Researcher: The binder covers a largely helical surface of a DUF4806 domain-containing protein from Aedes albopictus, a greasy patch with a charged rim.

The target sequence: MGDHRNIPTHIRRLFSDRSLENYTYHGVNNPQYPRKAMKDYDIFTNCLLVAWEDDGITADELRMSLIKATQKAKQHLSSARYYKRYREQLLEKRKASWKSKKFISE

The starting minibinder, 79 residues long: NLSKSQKKLIKEIKELGGGYLSKKDIKEIEKALKKYGDDIYLKLQKIVDEYKEFDSESSAEEFVDLLMKYLRRFNKLNN

This is the structural model for those sequences.
């Protein structure tokens, strides 16, 4: 298949969002939130390019697809963490309200 | 005919691929290891070691598809 629009989706199936979160294409050498460089890993740069070359992907298109895949993975995990925290806060408010009503009615 | 390290690599690929790795796929890998030696062994071992860093939510089926596409393309480019 020569449909390049599906490449970031294939990347995100092959590598989970939680795994991709640890990477950027060029890496980040920040001690607080370091990111591994995809460009230094054969699976990202050589294996994918060789395997998918028959589908018409160029090295530049693969690089952009990898960048896009990491961005989508980070966005997805950020959204999931936000909604998880939001739900936890609602549950804590409900529990606090229920305890408060119990003390008042007694 | 396969070296100790080549046999170990095949074991690791089997563990990662599970039921998605067919007997035919394994024979293709063995054939490439015999034909190309370290040229393919070092590449496959590095890919395997790198893929082990990814969590269990990463798709083994898609990994096998990727690995076999890589191998078949490597064959075409080096024949």
């Amino acid at each position: 298949m020569g449909d390049h629009r599906n490449i970031p989706t294939h990347i995100r199936r092959l590598f989970s969002d939680r795994s991709l979160e640890n990477y950027t294409y060029h890496g980040v050498n920040n001690p607080q939130y370091p990111r591994k460089a995809m460009k230094d890993y054969d699976i990202f740069t050589n294996c994918l390019l060789v395997a998918w070359e028959d589908d018409g992907i160029t090295a530049d298109e693969l690089r952009m697809s990898l960048i896009k895949a990491t961005q989508k993975a980070k966005q997805h995990l950020s959204s999931a963490r936000y909604y998880k925290r939001y739900r936890e806060q609602l549950l804590e408010k409900r529990k606090a309200s229920w305890k408060s009503k119990k003390f008042i009615s007694e | 005919n396969l070296s100790k390290s080549q046999k170990k690599l095949i074991k690791e690929i089997k563990e990662l691929g599970g039921g998605y790795l067919s007997k035919k796929d394994i024979k293709e890998i063995e054939k490439a290891l015999k034909k190309y030696g370290d040229d393919i062994y070092l590449k496959l071992q590095k890919i395997v070691d790198e893929y082990k860093e990814f969590d269990s939510e990463s798709s083994a089926e898609e990994f096998v598809d990727l690995l076999m596409k890589y191998l078949r393309r490597f064959n075409k480019l080096n024949n």

Modeller: Every structure and effect on binding here is computed, with nothing measured. The binder's third and fourth helices and their connecting loop cover target L14, F15, I43, F44 and C47, with target R13, K36, D42, E53 and D54 around the edge. Replacements always refer to the binder, and each mutant is built on and compared with the incumbent, the best design so far.

Researcher: What about F54→M with L77→R? Loop residue F54 rests on target F15, S19, Y23, I43 and F44, while L77 has no lasting contact.

Modeller: This mutant scores above the start and becomes the incumbent. M54 keeps most of that pocket and adds a backbone hydrogen bond to target S19, while R77 forms a salt bridge with target E53. Either could explain the gain.

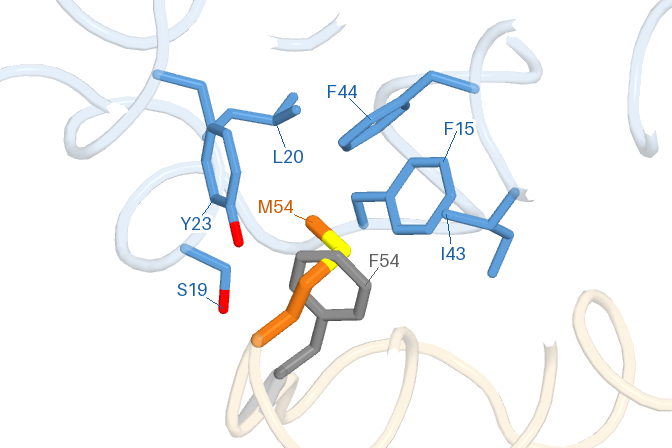
F54→M beside target F15, S19, Y23 and F44, with the old side chain gray, the new orange and target residues blue. These views use one predicted model apiece and draw its polar contacts as dashes; some don't hold up in repeat predictions, and the text doesn't count them.

Researcher: And E50→Q? On the third helix, E50 lies against target Y41, D42 and I43, hydrogen bonding to the backbone of the latter two despite D42's like charge.

Modeller: It is predicted to weaken binding. Q50 keeps those hydrogen bonds but loses its packing against D42. Backbone amides near a helix's start often favor a negative partner, which may outweigh the repulsion.

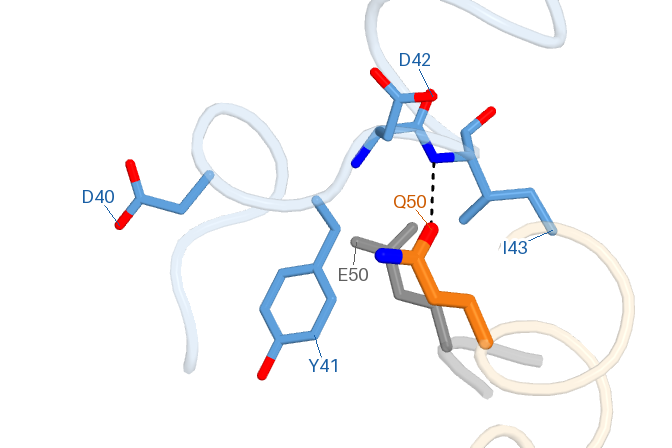
E50→Q beside target Y41, D42 and I43.

Researcher: L66, on the fourth helix, nestles against target L14, C47 and L48. How does L66→E fare?

Modeller: It scores far below the incumbent, and no reliable bound arrangement emerges. Burying a charge among nonpolar side chains is probably too costly.

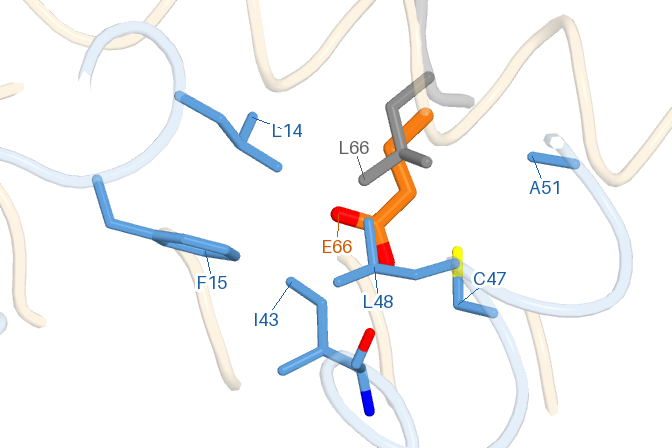
L66→E overlaid on the incumbent's pose, near target L14, C47 and L48.

Researcher: What of Y51→L, where the third-helix tyrosine touches target F15 and I43?

Modeller: Predicted binding is essentially unchanged, so the incumbent stays. Leucine reaches the same residues, suggesting that tyrosine's ring and hydroxyl are dispensable.

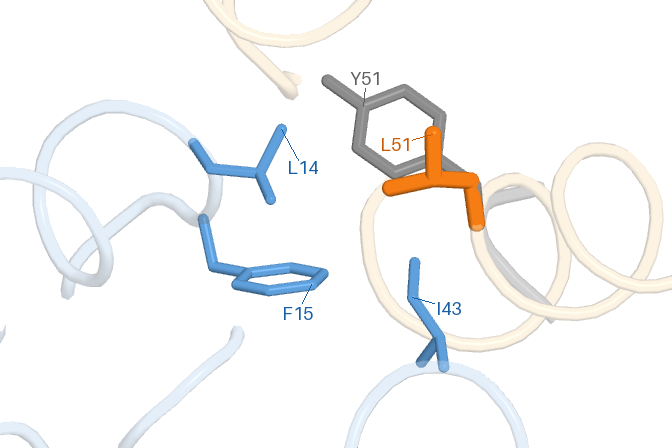
Y51→L beside target L14, F15 and I43.

Researcher: Take I47→F with E53→S, both on the third helix. I47 meets target I43 and C47, and binder E53 pairs with target K36 and hydrogen bonds to Y41.

Modeller: The mutant is less likely to bind, by the model. F47 keeps the same neighbors, while S53 only grazes target Y23. Losing the salt bridge is a plausible cause, though neither replacement is isolated.

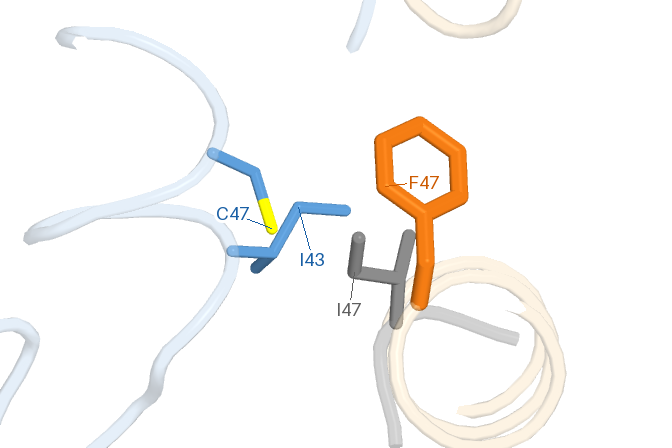
I47→F beside target I43 and C47.

Researcher: Suppose E50→Q, at the target's D42 and I43 backbone, comes with R77→Q, where arginine pairs with target E53?

Modeller: Together they are predicted to diminish binding sharply. Q50 retains its hydrogen bonds, but Q77 hardly reaches target E53. Since E50→Q alone costs less, the R77 salt bridge probably matters.

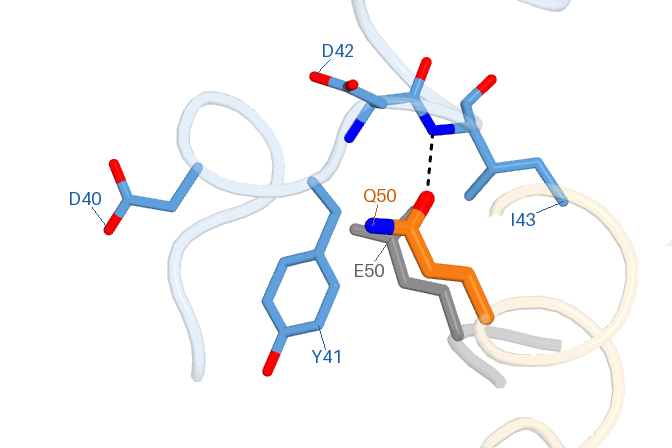
E50→Q beside target D40, Y41, D42 and I43.

Researcher: And L66→P, at the leucine touching target L14, C47 and L48?

Modeller: It scores far below the incumbent, with no dependable placement on the target. Proline likely disrupts the helix as well as removing leucine's reach.

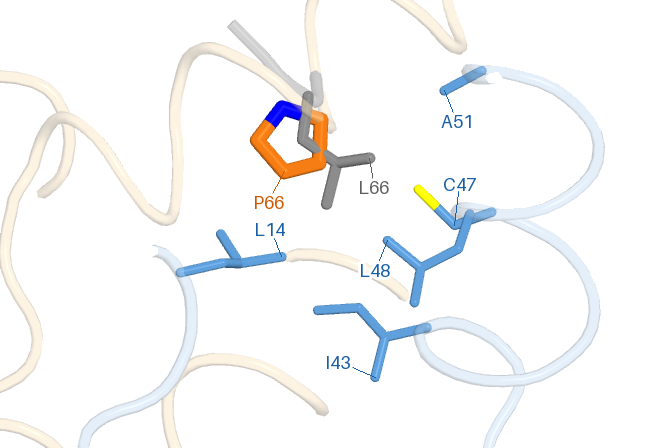
L66→P overlaid on the incumbent's pose, near target L14, C47 and L48.

Researcher: Consider M54→Y, Y70→L and R73→H. M54 sits among target F15, S19, Y23 and F44. On the fourth helix, Y70 covers target C47 and V50, and R73 pairs with target D54.

Modeller: Binding is much less likely, by the model, and the binder's position is uncertain. A crowded pocket, reduced packing or a lost charge could each contribute.

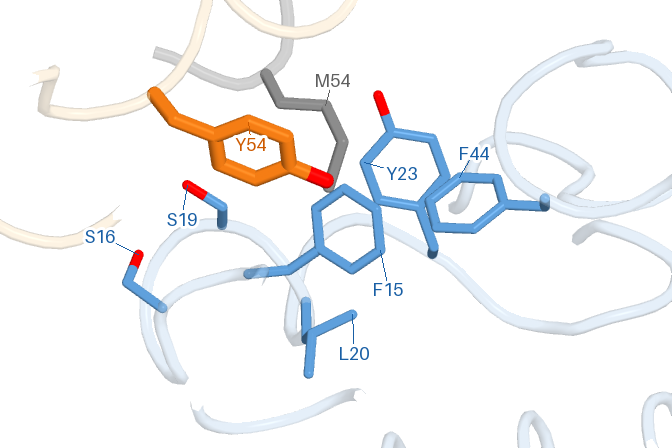
M54→Y overlaid on the incumbent's pose, near target F15, S19, Y23 and F44.

Researcher: What about E50→P with M54→G? E50 holds the target's D42 and I43 backbone, and M54 fills the pocket by target F15 and F44.

Modeller: The pair is predicted to destabilize the complex severely, leaving no trustworthy pose. Proline cannot supply the side-chain hydrogen bonds and glycine would empty the pocket, so both are suspect.

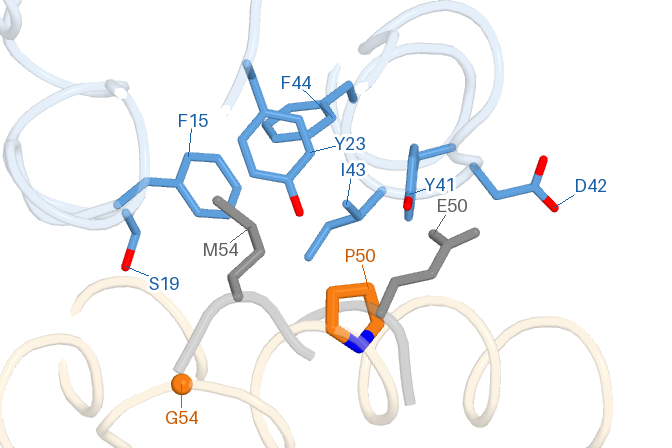
M54→G and E50→P overlaid on the incumbent's pose, near target F15, D42, I43 and F44.

Researcher: How about E50→D, again where glutamate meets target Y41, D42 and I43?

Modeller: This scores below the incumbent. D50 keeps the backbone hydrogen bonds but, like glutamine alone, no longer lies against D42. The site seems to want glutamate's length and charge together.

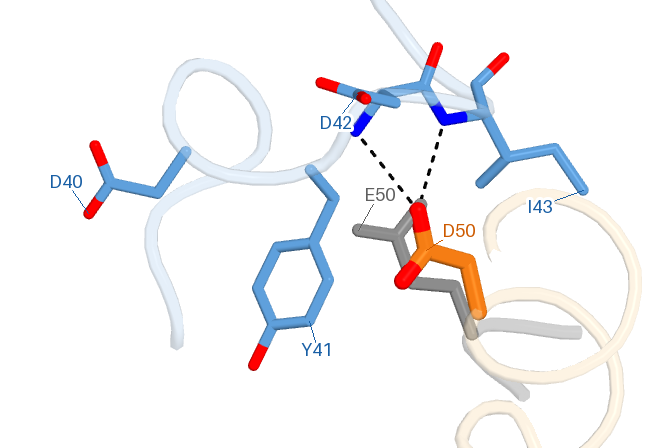
E50→D beside target Y41, D42 and I43.

Researcher: And Y51→W, at the tyrosine against target F15 and I43?

Modeller: It is predicted to strengthen binding and becomes the incumbent. W51 also reaches target L14, so its broader ring may cover the patch more fully. Nearby, binder E57 gains a salt bridge with target R18, and S58 a hydrogen bond to the target's S16 backbone.

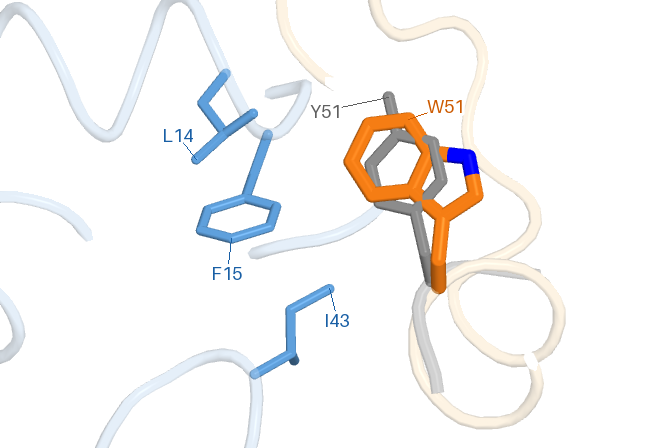
Y51→W beside target L14, F15 and I43.

Researcher: Take K46→R, E57→F and L66→I. K46 pairs with target D42, loop residue E57 with target R18, and L66 contacts target L14, C47 and L48.

Modeller: The mutant falls far below the incumbent's score. R46 hydrogen bonds to the target's D40 backbone and F57 leans on target S16 and R18, but both salt bridges vanish. I66 touches only L14. Lost charge pairing and thinner packing may share the blame.

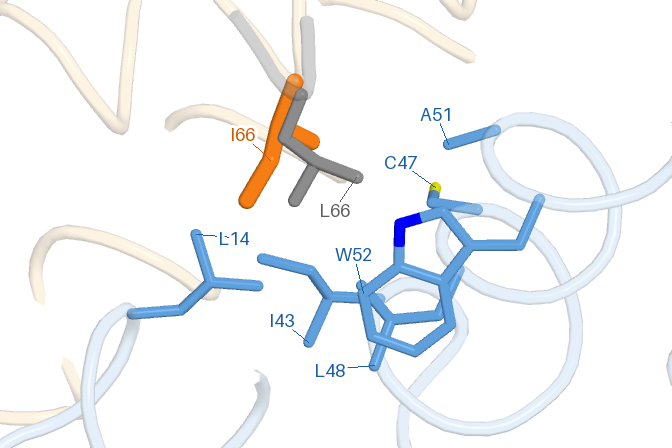
L66→I beside target L14, C47 and L48.

Researcher: What of W51→Y, M54→F and R73→K? W51 covers target L14, F15 and I43, M54 occupies the neighboring pocket, and R73 pairs with target E53 and D54.

Modeller: They are predicted to weaken binding greatly. The restored aromatics still fit against the patch, but K73 pairs only with D54, and binder K46 and E57 lose their salt bridges. Giving up tryptophan probably contributes, although the individual costs cannot be separated.

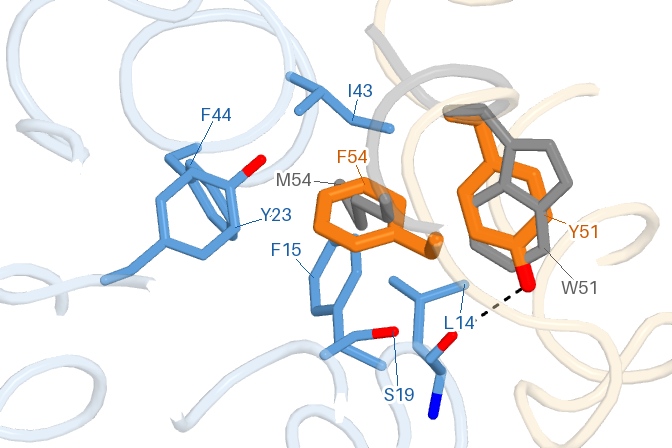
M54→F and W51→Y beside target L14, F15, Y23, I43 and F44.

Researcher: And E50→L, E53→D and L66→D? The old residues hold the target's D42 and I43 backbone, its K36, and its L14 patch, respectively.

Modeller: By the model, this mutant is far less likely to bind, and it finds no convincing placement. It puts grease at a hydrogen-bonding site and charge at a greasy one, and the shorter D53 may add to the cost.

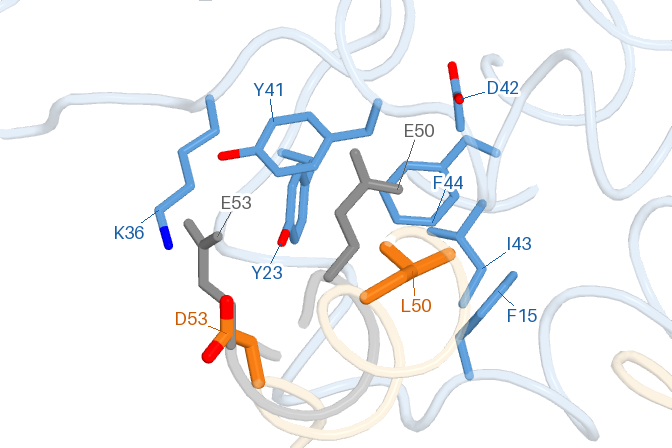
E50→L and E53→D overlaid on the incumbent's pose, near target K36, Y41, D42 and I43.

Researcher: What happens with W51→R, where the ring lies on target L14, F15 and I43?

Modeller: It scores about level with the incumbent, which stays. R51 still touches I43 and hydrogen bonds to the L14 backbone, perhaps compensating for the lost ring.

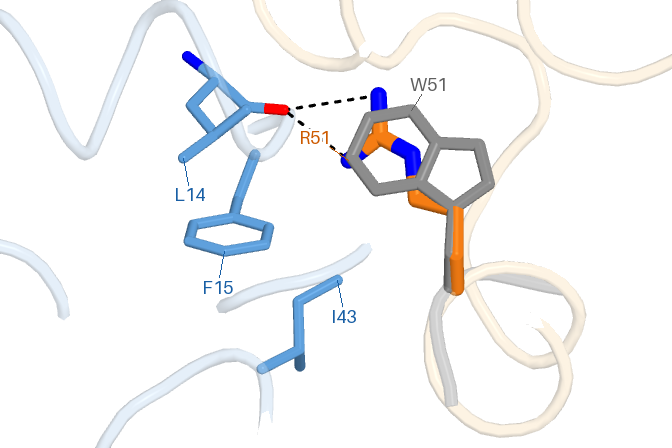
W51→R beside target L14, F15 and I43.

Researcher: Consider E53→M, S58→N and R73→H. Binder E53 pairs with target K36, loop residue S58 bonds to the target's S16 backbone, and R73 pairs with target E53 and D54.

Modeller: A large drop in binding is predicted, and no pose is well supported. Removing salt bridges at both ends of the interface may be responsible, but no replacement is isolated.

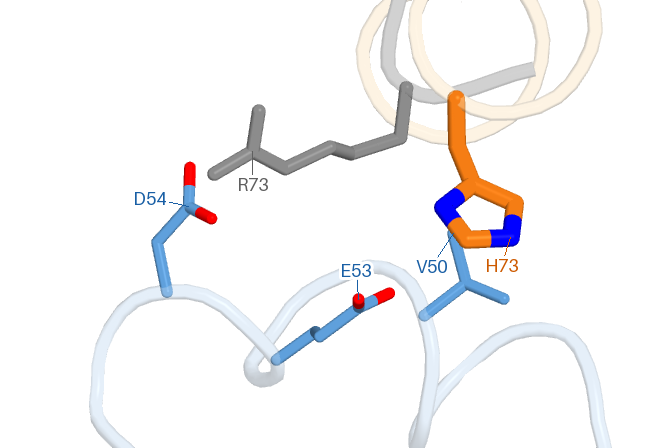
R73→H beside target V50, E53 and D54.

Researcher: And S58→N, S59→N and R73→N? S58 and R73 have those same partners, while neighboring S59 has no stable contact.

Modeller: This mutant is predicted to stabilize the complex and becomes the incumbent. N58 touches target F15 and hydrogen bonds to S16 and S19. N59 bonds to the target's R13 and L14 backbone, and N73 to its V50 and A51 backbone, while binder K76 takes over pairing with target D54. Asparagine's amide seems well suited to these exposed polar groups, though the credit belongs to the set.

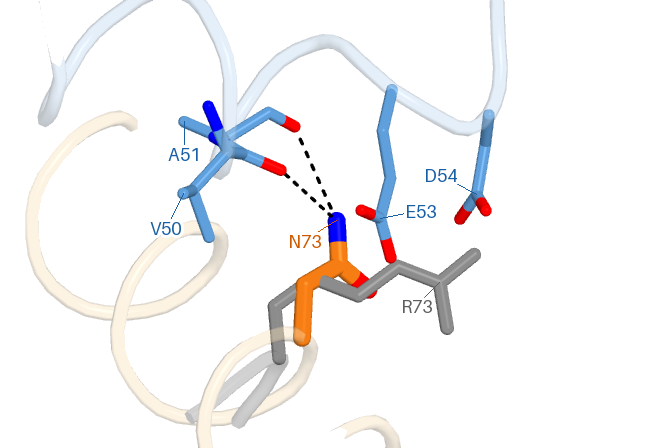
R73→N beside target V50, A51, E53 and D54.

Researcher: What about I47→R with L66→K? Both old residues touch target C47, with I47 also on I43 and L66 on L14 and L48.

Modeller: They score far below the incumbent, without a credible bound structure. Positive charge appears as unwelcome in this nonpolar center as negative charge.

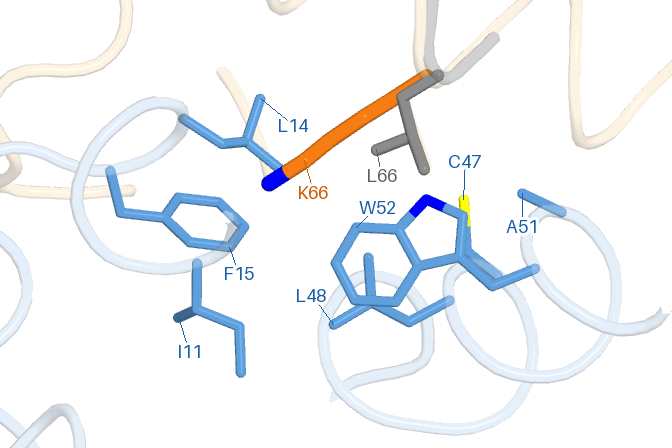
L66→K overlaid on the incumbent's pose, near target L14, C47 and L48.

Researcher: And E50→N with N58→D? E50 bonds to the target's D42 and I43 backbone, and N58 to target S16 and S19.

Modeller: The pair is predicted to diminish binding. N50 keeps its hydrogen bonds but slips off D42, and D58 makes no persistent contact, perhaps because aspartate's side chain cannot donate a hydrogen bond. Either could account for the loss.

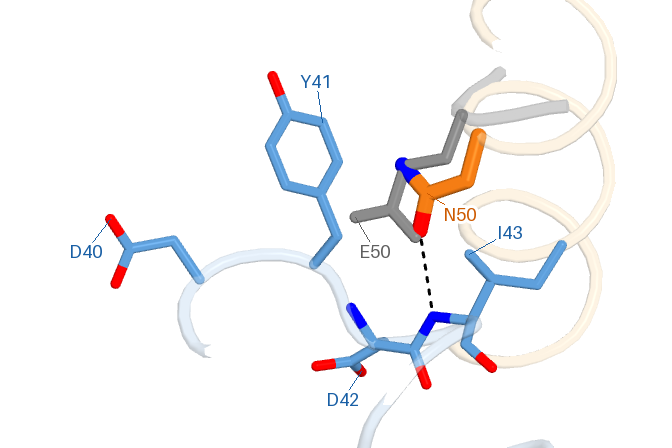
E50→N beside target Y41, D42 and I43.

Researcher: Which design comes out best?

Modeller: The one carrying Y51→W, F54→M, S58→N, S59→N, R73→N and L77→R. It scores far above the start, with a confidently predicted interface.

Its sequence: NLSKSQKKLIKEIKELGGGYLSKKDIKEIEKALKKYGDDIYLKLQKIVDEWKEMDSENNAEEFVDLLMKYLRNFNKRNN

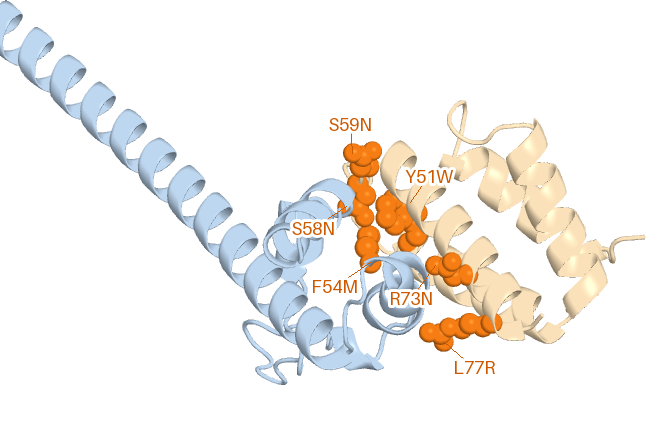
The whole final complex, with the target pale blue, the binder pale orange and side chains that differ from the start as orange spheres.

Researcher: So what does this target want from a binder?

Modeller: The predictions favor a nonpolar center: binder L66 against target L14, C47 and L48, flanked by I47 and Y70, with M54 in the pocket by target F15 and F44. Binder position 51 is more forgiving: tryptophan scores above tyrosine, and arginine about matches tryptophan.

Around that center, they favor binder E50 at the target's D42 and I43 backbone, binder E53 facing target K36, and binder R77 facing target E53. Asparagines at binder positions 58, 59 and 73 do well as a group, with K76 pairing with target D54.

They argue against charge or proline at binder position 66, against shortening or neutralizing E50, and against removing rim salt bridges with nothing to take their place.